# Binder design notes: a nanobody against an archaeal metallopeptidase domain

## The target and its site

The target is a metallopeptidase domain-containing protein from Candidatus Woesearchaeota archaeon; the sequence below may be one domain of it.

Target sequence: MEKRIIALARKAFHLFPHKIDEPKFKVLERDEFEDLLLKSPIIKHHKEDIDFSPALSCFKGDNVEVCFCPEIIRHFNEKDDFIIALALHELYHIWNRIMVNSEEEAIMSENLVHYELGKDFPEYAKLLY

The starting binder was a nanobody (VHH) of 125 residues.

Starting sequence: QVQLQESGGGLVQPGGSLRLSCAASGLTIRNYTMGWFRQAPGKEREFVAMILPLVGFTDYADSVKGRFTISRDNGKNTVYLQMDSLKPEDTAVYYCAAARARGFGLRSEARYDSWGQGTQVTVSS

Backbone model:
């Protein structure tokens, strides 16, 4: 499962139409992944959204990581195209780099990614949303 | 207290048009994902359309794309579903729904926190 997710995330990186440095792709168990999610301004106040958040981009100093949670992915969709779409979504977050300090900024960031992904990859966007 | 009230349903011939309305109170629709779902007799409720908060990007089920248009009027706090080129297969109870949650799975009814009571649309000769 971990090797497959990482291979598909790297495939998504090669499809990505914008210049960014390749992030480190990681797979985390649910408890560790939830600890990262709970730092989000949205998730902290809406814990019911944890089951709908299968990936997360993390900025650790100069390092950018994209983390996946296999348990949450199984909740949505385990198919290759869904995992590719999920990775593409995170790559748009990295490319945009919108600082998120409020719920409104988080909504704006997600809407922008939805727009950009939907423009460049309409069939992948459909799988996510 | 959040309330969503649909209206505009009715009987229409194939090829006809209807416009559904969903008046919202207790929430500001500009800040929510608003969606339309439908349920035909004996079938599960299925996604029809959604409009994202703020900028208002839209998305549709393949079965209605090109025929249905979701829109909103933030001043009236009302969401619309314009249904053109109606087919007998569109016969269903149509529900308006609102989601605070963002991100993934917004085509799933499980993501929507608030629901209207529904309005019947019947497409028949």
């Amino acid at each position: 499962m971990e090797k497959r997710i990482i291979a598909l995330a790297r495939k998504a990186f090669h499809l990505f139409p914008h210049k960014i440095d390749e992030p480190k792709f990681k797979v985390l168990e649910r408890d560790e992944f939830e600890d990262l999610l709970l730092k989000s301004p949205i998730i902290k106040h809406h814990k019911e959204d944890i089951d709908f958040s299968p990936a997360l981009s993390c900025f650790k100093g100069d390092n950018v990581e994209v983390c996946f949670c296999p348990e949450i992915i199984r909740h949505f969709n385990e198919k290759d195209d869904f995992i590719i779409a999920l990775a593409l979504h995170e790559l748009y977050h990295i490319w945009n780099r919108i600082m998120v300090n409020s719920e409104e900024e988080a909504i704006m960031s997600e809407n922008l990614v939805h727009y950009e992904l939907g423009k460049d990859f309409p069939e992948y966007a459909k799988l996510l949303y | 207290q959040v309330q969503l009230q649909e209206s505009g349903g009715g009987l229409v011939q194939p090829g006809g048009s209807l416009r559904l309305s969903c008046a919202a109170s207790g929430l500001t629709i500009r800040n929510y994902t608003m969606g339309w779902f439908r349920q035909a007799p004996g079938k599960e409720r299925e996604f029809v359309a959604m409009i994202l908060p703020l900028v208002g990007f839209t998305d549709y089920a393949d079965s209605v794309k090109g025929r249905f248009t979701i829109s909103r009027d933030n001043g009236k706090n009302t969401v619309y579903l314009q249904m053109d080129s109606l087919k007998p297969e569109d016969t269903a109870v149509y529900y308006c729904a609102a989601a605070r949650a963002r991100g993934f799975g917004l085509r799933s009814e499980a993501r929507y926190d608030s629901w209207g009571q529904g309005t019947q649309v019947t497409v028949s000769s």

Residues in both chains are numbered sequentially, not by an antibody scheme. The structures and the binding outcomes here are all computed predictions, not laboratory measurements.

The target's sequence includes an HEXXH stretch starting at H89, a motif that binds zinc in many metallopeptidases. The site combined helices (including I42, E103, I107, E110, N111, H114 and Y115) with loops (H46, F52 to P54 and Y129). It was partly greasy and partly acidic, with D49, E103 and E110 supplying negative charge and K126 a positive one.

## The starting template: CDR2 and CDR3

The binder's CDR3 carried much of the contact. F104 sat among target residues P54, F76, L86, H89, L128 and Y129, while the backbone of G105 hydrogen-bonded to that of L128. Binder R100 and R102 formed salt bridges with E103, and R111 formed one with D49. In CDR2, M50, L52, P53, L54 and F57 lay against Y129, H114, I107, N111 and Y115. Framework D62 paired with K126.

## CDR1, CDR2 and CDR3 over the helices

The first design made four swaps: N to P at position 31 (CDR1), L to M at 54 (CDR2), and A to L at 101 and L to F at 106 (both CDR3). N31 had only grazed target I107, L54 had rested on I107, A101 had no steady contact, and L106 was marginal to Y129. It would seem, from the model, that this set left affinity for the target higher, and the design became the template. P31 now touched I107, M54 moved to N111, L101 covered E110, N111 and H114, and F106 met Y129. The D62 salt bridge with K126 was lost. Added apolar surface probably helped, but the four swaps cannot be separated here.

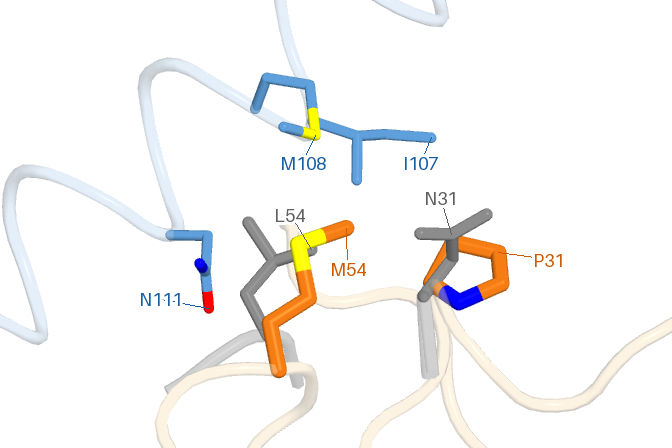
N31P and L54M near target residues I107, M108 and N111, with the old binder laid onto the new pose; old side chains are gray, new ones orange and target residues blue. The close-ups each come from a single predicted structure, whose polar contacts are dashed; the text goes by what most predictions agree on, which may be fewer bonds.

The second design swapped L to F at position 52 in CDR2 and R to V at 107 in CDR3. L52 had touched target H114 and Y129; R107 had come only marginally close to Y129. The L52F and R107V change was predicted to hurt binding, so the template stayed. F52 kept H114 but lost Y129, while V107 gained Y129. Nearby, V55 lost Y115 and L101 lost N111. The bulkier F52 may have disturbed its neighbors, though R107V was also present.

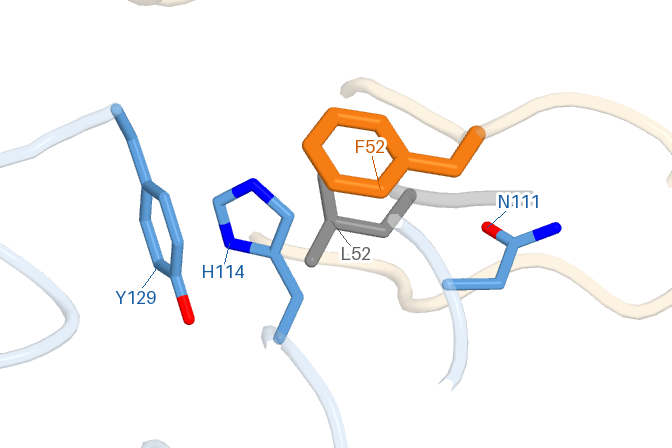
L52F in CDR2, with target residues N111, H114 and Y129.

The third design took D to E at position 59 (CDR2), and G to E at 103, F to I at 106 and A to E at 110 (all CDR3). D59 had rested on target K126 and Y129, and F106 on Y129; G103 and A110 were at the margin of F52, with G103 also near S53. What these four swaps produced, where the target is concerned, was weaker predicted binding, and the template did not change. The binder shifted in its pose. E59 now hydrogen-bonded to H114, I106 had little hold on Y129, and E103 lay against target E110. Two like charges that close would be expected to repel, but this was one swap of four.

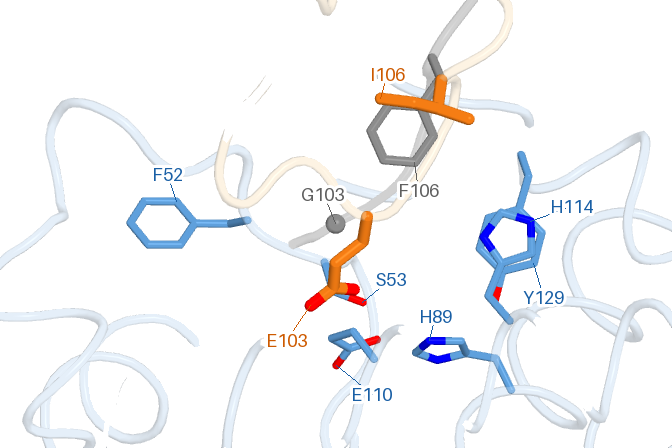
G103E and F106I, with target residues F52, S53, H89, E110, H114 and Y129.

## The CDR3 loop and the CDR2 edge

The next design changed CDR3 alone: L to A at position 101, G to L at 105, R to L at 107 and S to E at 108. L101 had covered target E110, N111 and H114; G105 had its backbone pairing with L128; R107 and S108 were marginal to Y129 and F52. It would seem that this set left predicted affinity far lower, and the template stood. The model could not place the complex reliably, so there are no new contacts to read. A leucine side chain may not fit where G105 had none, but the other swaps could share the blame.

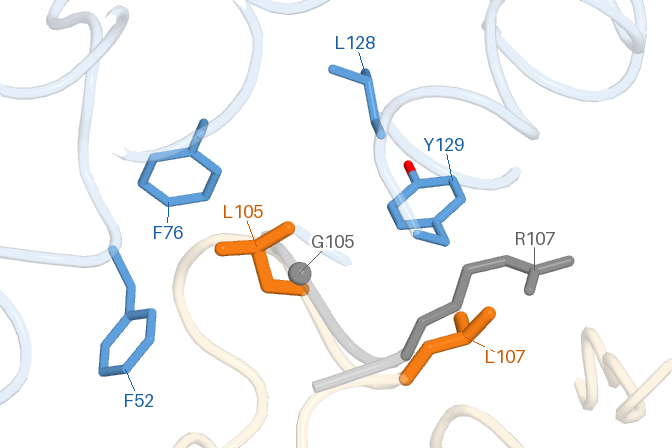
G105L and R107L in CDR3, with target residues F52, F76, L128 and Y129.

Then came F to L at position 57 in CDR2, with D to S at 113 in CDR3. F57 had rested on target Y115 and G118; D113 had no steady contact. The F57L and D113S change was predicted to be roughly neutral for binding, and the template was kept. L57 came only marginally near H114, Y115 and Y129, S113 touched nothing steadily, and R102 gained contact with D49. Leucine is smaller than phenylalanine but still apolar, which may be enough at this edge.

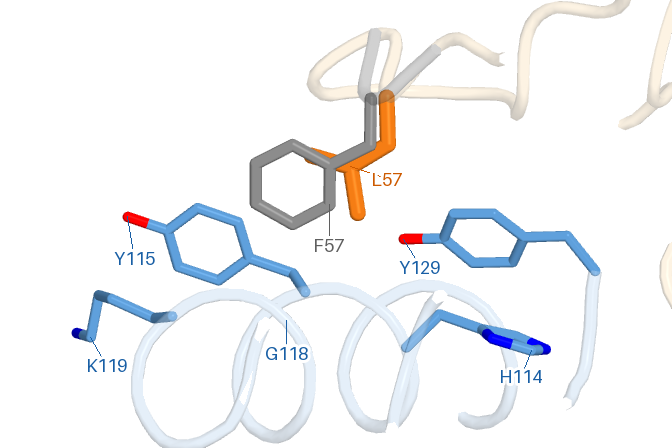
F57L in CDR2, with target residues H114, Y115, G118, K119 and Y129.

Another CDR3 design combined F to L at position 104, G to T at 105, F to L at 106 and A to S at 110. F104 had filled the space among target P54, F76, L86, H89, H114 and L128, with a backbone hydrogen bond to F52's backbone. G105 had its backbone bond with L128, F106 lay on Y129, and A110 was marginal to F52. What the set produced, where the target is concerned, was far weaker predicted binding; the template remained. No dependable pose emerged. Losing aromatic bulk at 104 is a plausible cost, though not an isolated one.

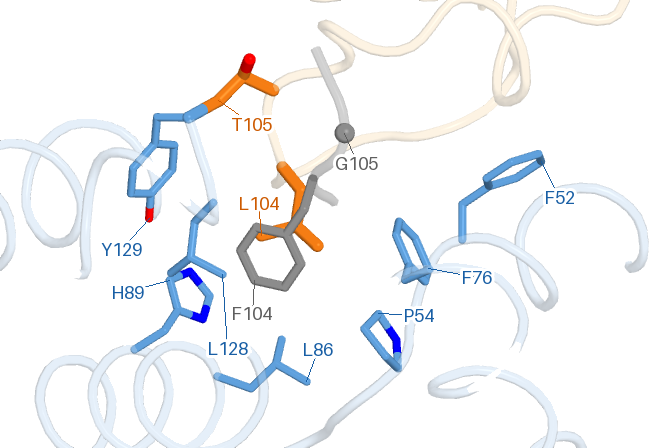
F104L and G105T, with target residues F52, P54, F76, L86, H89, L128 and Y129.

## CDR2 against H114 and Y115

The next design swapped P to V at position 53 and again F to L at 57, both in CDR2. P53 had been marginal to target N111, and F57 had rested on Y115 and G118. It would seem, by prediction, that P53V with F57L left affinity higher, and this design became the template. V53 had no steady contact, L57 now met H114 and Y129, and V55 gained N111. Meanwhile R102 lost its hydrogen bond to the backbone of K44 and its packing against K44 and E103. The contacts do not clearly account for the gain.

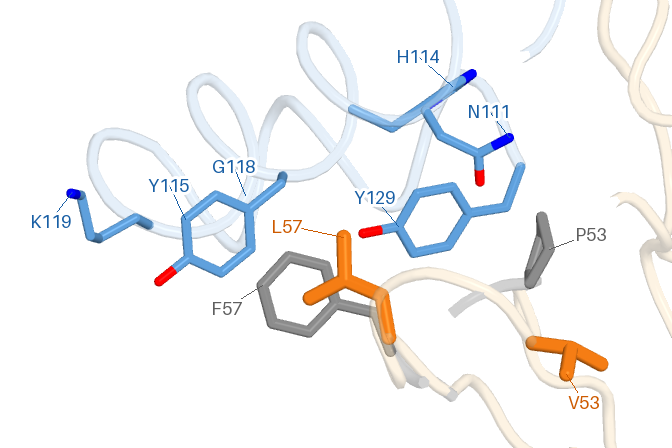
P53V and F57L in CDR2, with target residues N111, H114, Y115, G118, K119 and Y129.

A single swap followed: R to M at position 107 in CDR3, where R107 sat at the margin of target Y129. The R107M change was predicted to be about neutral for binding, leaving the template in place. M107 was just as marginal to Y129. Elsewhere P31 gained I107 and D59 lost Y129. The positive charge at 107 apparently mattered little.

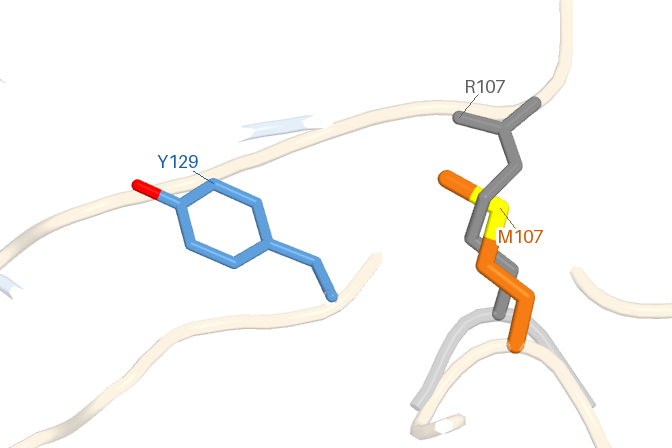
R107M in CDR3, with target residue Y129.

Position 57 was then tested alone, L to F, starting from L57 against target H114 and Y129. What L57F produced, where the target is concerned, was predicted binding about unaltered, and the template was retained. F57 returned to Y115 and G118, and R102 regained its hydrogen bond to K44's backbone. Either apolar side chain seems able to find a surface here.

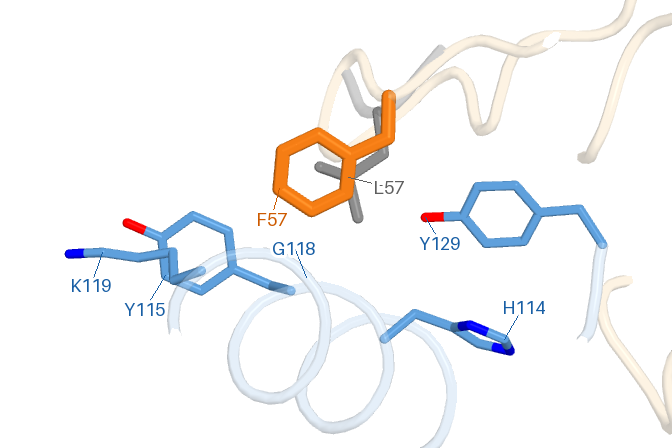
L57F in CDR2, with target residues H114, Y115, G118, K119 and Y129.

## From CDR1 to the CDR3 core

The next design spanned all three loops: P to R at position 31, L to F at 52, R to D at 100 and F to V at 104. P31 was marginal to target I107, L52 lay on H114, R100 had its salt bridge with E103, and F104 filled its greasy surroundings. It would seem that the set left predicted affinity far lower, so the template held. The model gave no trustworthy placement. An aspartate at 100 would put like charge toward E103, a likely penalty among several possible ones.

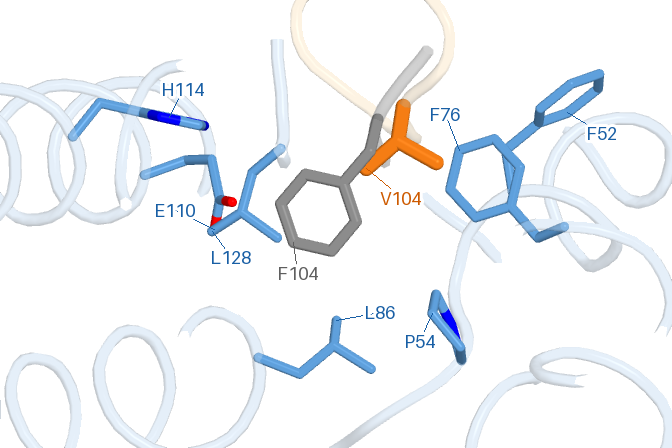
F104V, laid onto the earlier design's pose, with target residues F52, P54, F76, L86, E110, H114 and L128.

Next came T to P at position 58 in CDR2 and L to Y at 101 in CDR3. T58 was marginal to target K126 and Y129; L101 covered E110, N111 and H114. The T58P and L101Y change was predicted to hurt binding badly, and the template was unchanged. Yet Y101 kept all three neighbors and added a hydrogen bond to H114, while P58 lost its marginal contacts and L57 lost Y129. These contacts do not explain so large a drop.

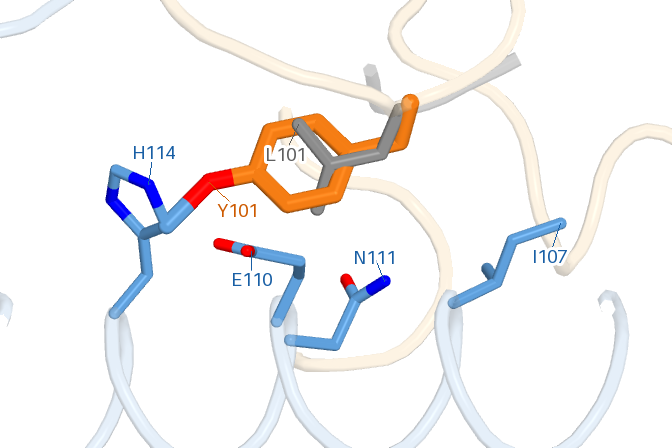
L101Y in CDR3, with target residues I107, E110, N111 and H114.

Position 101 was then changed alone, L to D, from the same contacts with target E110, N111 and H114. What L101D produced, where the target is concerned, was far weaker predicted binding, and the template stayed. D101 hydrogen-bonded to N111 but no longer packed against E110 or H114, and R102 lost its salt bridge with D49. A charged, smaller side chain near acidic E110 is a poor substitute for leucine, which probably accounts for much of the loss.

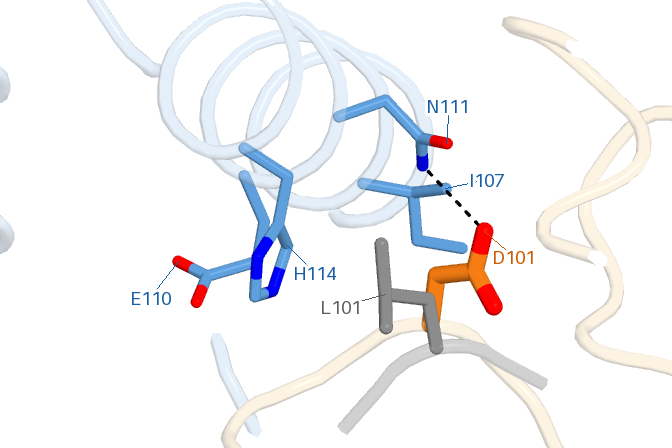
L101D in CDR3, with target residues I107, E110, N111 and H114.

In CDR1, P to T at position 31 was tried alone; P31 was marginal to target I107. It would seem that P31T left predicted affinity about where it was, and the template was kept. T31 settled on I107, a contact that appears to carry little weight.

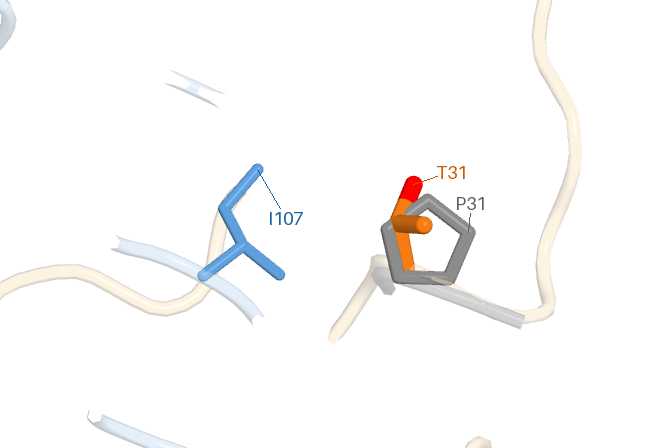
P31T in CDR1, with target residue I107.

## CDR3 and its supports

The next design joined M to I at position 54 and L to F at 57 in CDR2 to F to L at 106 and R to K at 111 in CDR3. M54 had touched target N111, L57 had met H114 and Y129, F106 had shared a backbone hydrogen bond with Y129, and R111 had paired with D49 and lain on F52. The four-swap change was predicted to hurt binding severely; the template stood. No firm pose was available. L57F had been neutral alone, so the trouble probably involved the other swaps.

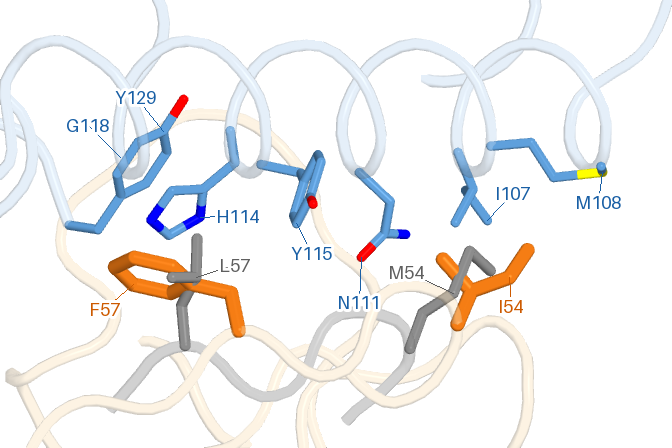
M54I and L57F in CDR2, with target residues I107, M108, N111, H114, Y115, G118 and Y129.

Another set put L to I at position 57 in CDR2 alongside L to F at 101, F to W at 104 and G to S at 105 in CDR3. L57 and L101 had their usual helix contacts, F104 was enclosed by its apolar neighbors, and G105 shared backbone bonds with target L128 and Y129. What the set produced, where the target is concerned, was far weaker predicted binding, and the template did not move. The complex could not be positioned with confidence. Tryptophan is aromatic but larger than phenylalanine, so it may have been too big at 104.

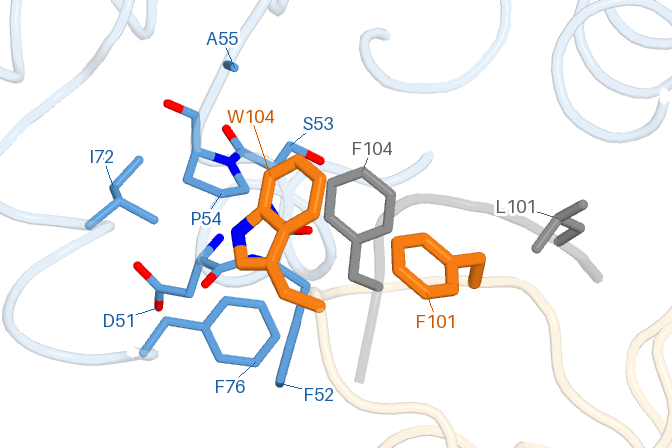
L101F and F104W, laid onto the earlier design's pose, with target residues D51, F52, S53, P54, A55, I72 and F76.

The following design swapped M to A at position 54 and L to D at 57 in CDR2, with F to L at 104 and G to I at 105 in CDR3. M54 had touched target N111, L57 had met H114 and Y129, and F104 and G105 had held the contacts just described. It would seem that this set left predicted affinity far lower; the template was kept. Again the model offered no reliable pose. Several apolar contacts were reduced at once, a reasonable but unisolated cause.

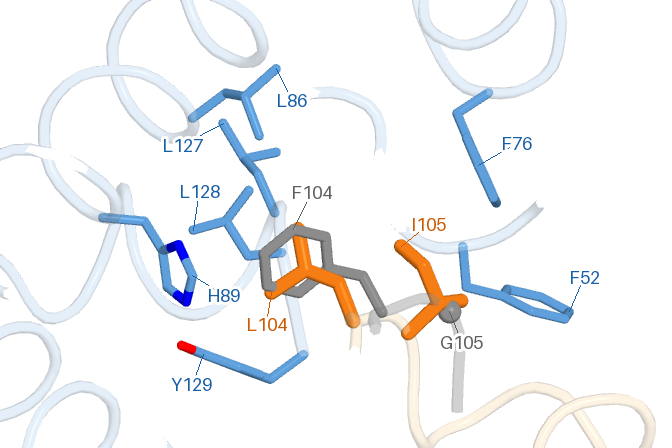
F104L and G105I in CDR3, with target residues F52, F76, L86, H89, L127, L128 and Y129.

A single swap, A to L at position 99, came next, at the start of CDR3, where A99 had no steady target contact. The A99L change was predicted to help binding, and the design became the template. L99 still touched nothing on the target, but P31 gained I107, F106 gained H114 and R107 gained Y129, while L57 lost Y129. Any benefit was presumably indirect, perhaps through the larger apolar side chain supporting the loop.

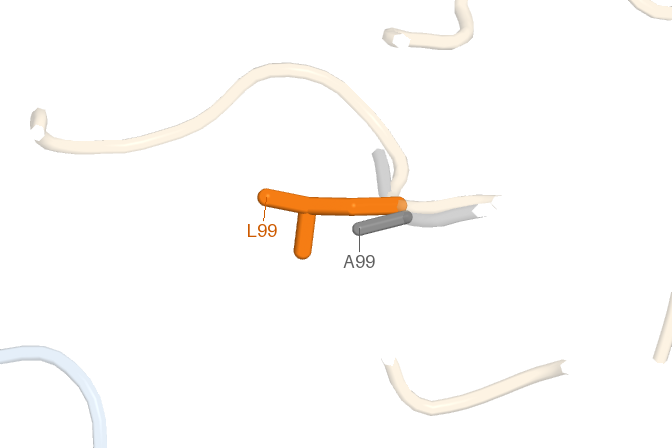
A99L in CDR3, with no target residue close enough to be drawn.

## The finished interface

That design was the overall best, predicted to bind far better than the start, with a confidently modelled interface.

Final sequence: QVQLQESGGGLVQPGGSLRLSCAASGLTIRPYTMGWFRQAPGKEREFVAMILVMVGLTDYADSVKGRFTISRDNGKNTVYLQMDSLKPEDTAVYYCAALRLRGFGFRSEARYDSWGQGTQVTVSS

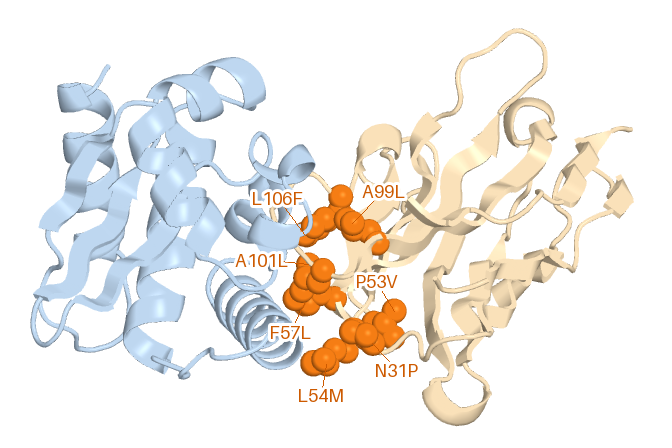
The whole final complex, with the target in pale blue, the binder in pale orange and the side chains that differ from the start as orange spheres.

## What this target wants from a binder

The predictions favor a large aromatic residue at binder position 104, surrounded by target P54, F76, L86, H89, H114 and L128. L, V and W there all appeared in failing sets, though never alone. They also favor keeping G105, whose backbone meets L128; L, T, S and I failed there, again only in company.

At 101, leucine suits the helix surface of E110, N111 and H114. Aspartate alone was clearly unfavorable, while A, F and Y fell in mixed sets. Arginines at 100, 102 and 111 suit acidic E103 and D49, so the predictions favor positive charge there and caution about adding acids nearby.

The edges are more forgiving. Position 57 accepts L or F, 31 accepts P or T, and 107 accepts R or M. Leucine at 99 is favored despite touching nothing. V53 is the likelier source of its pair's gain, since F57 and L57 scored alike in the same background, but it was never tested alone. F52 and P58 are best treated warily, as both appeared only in losing combinations.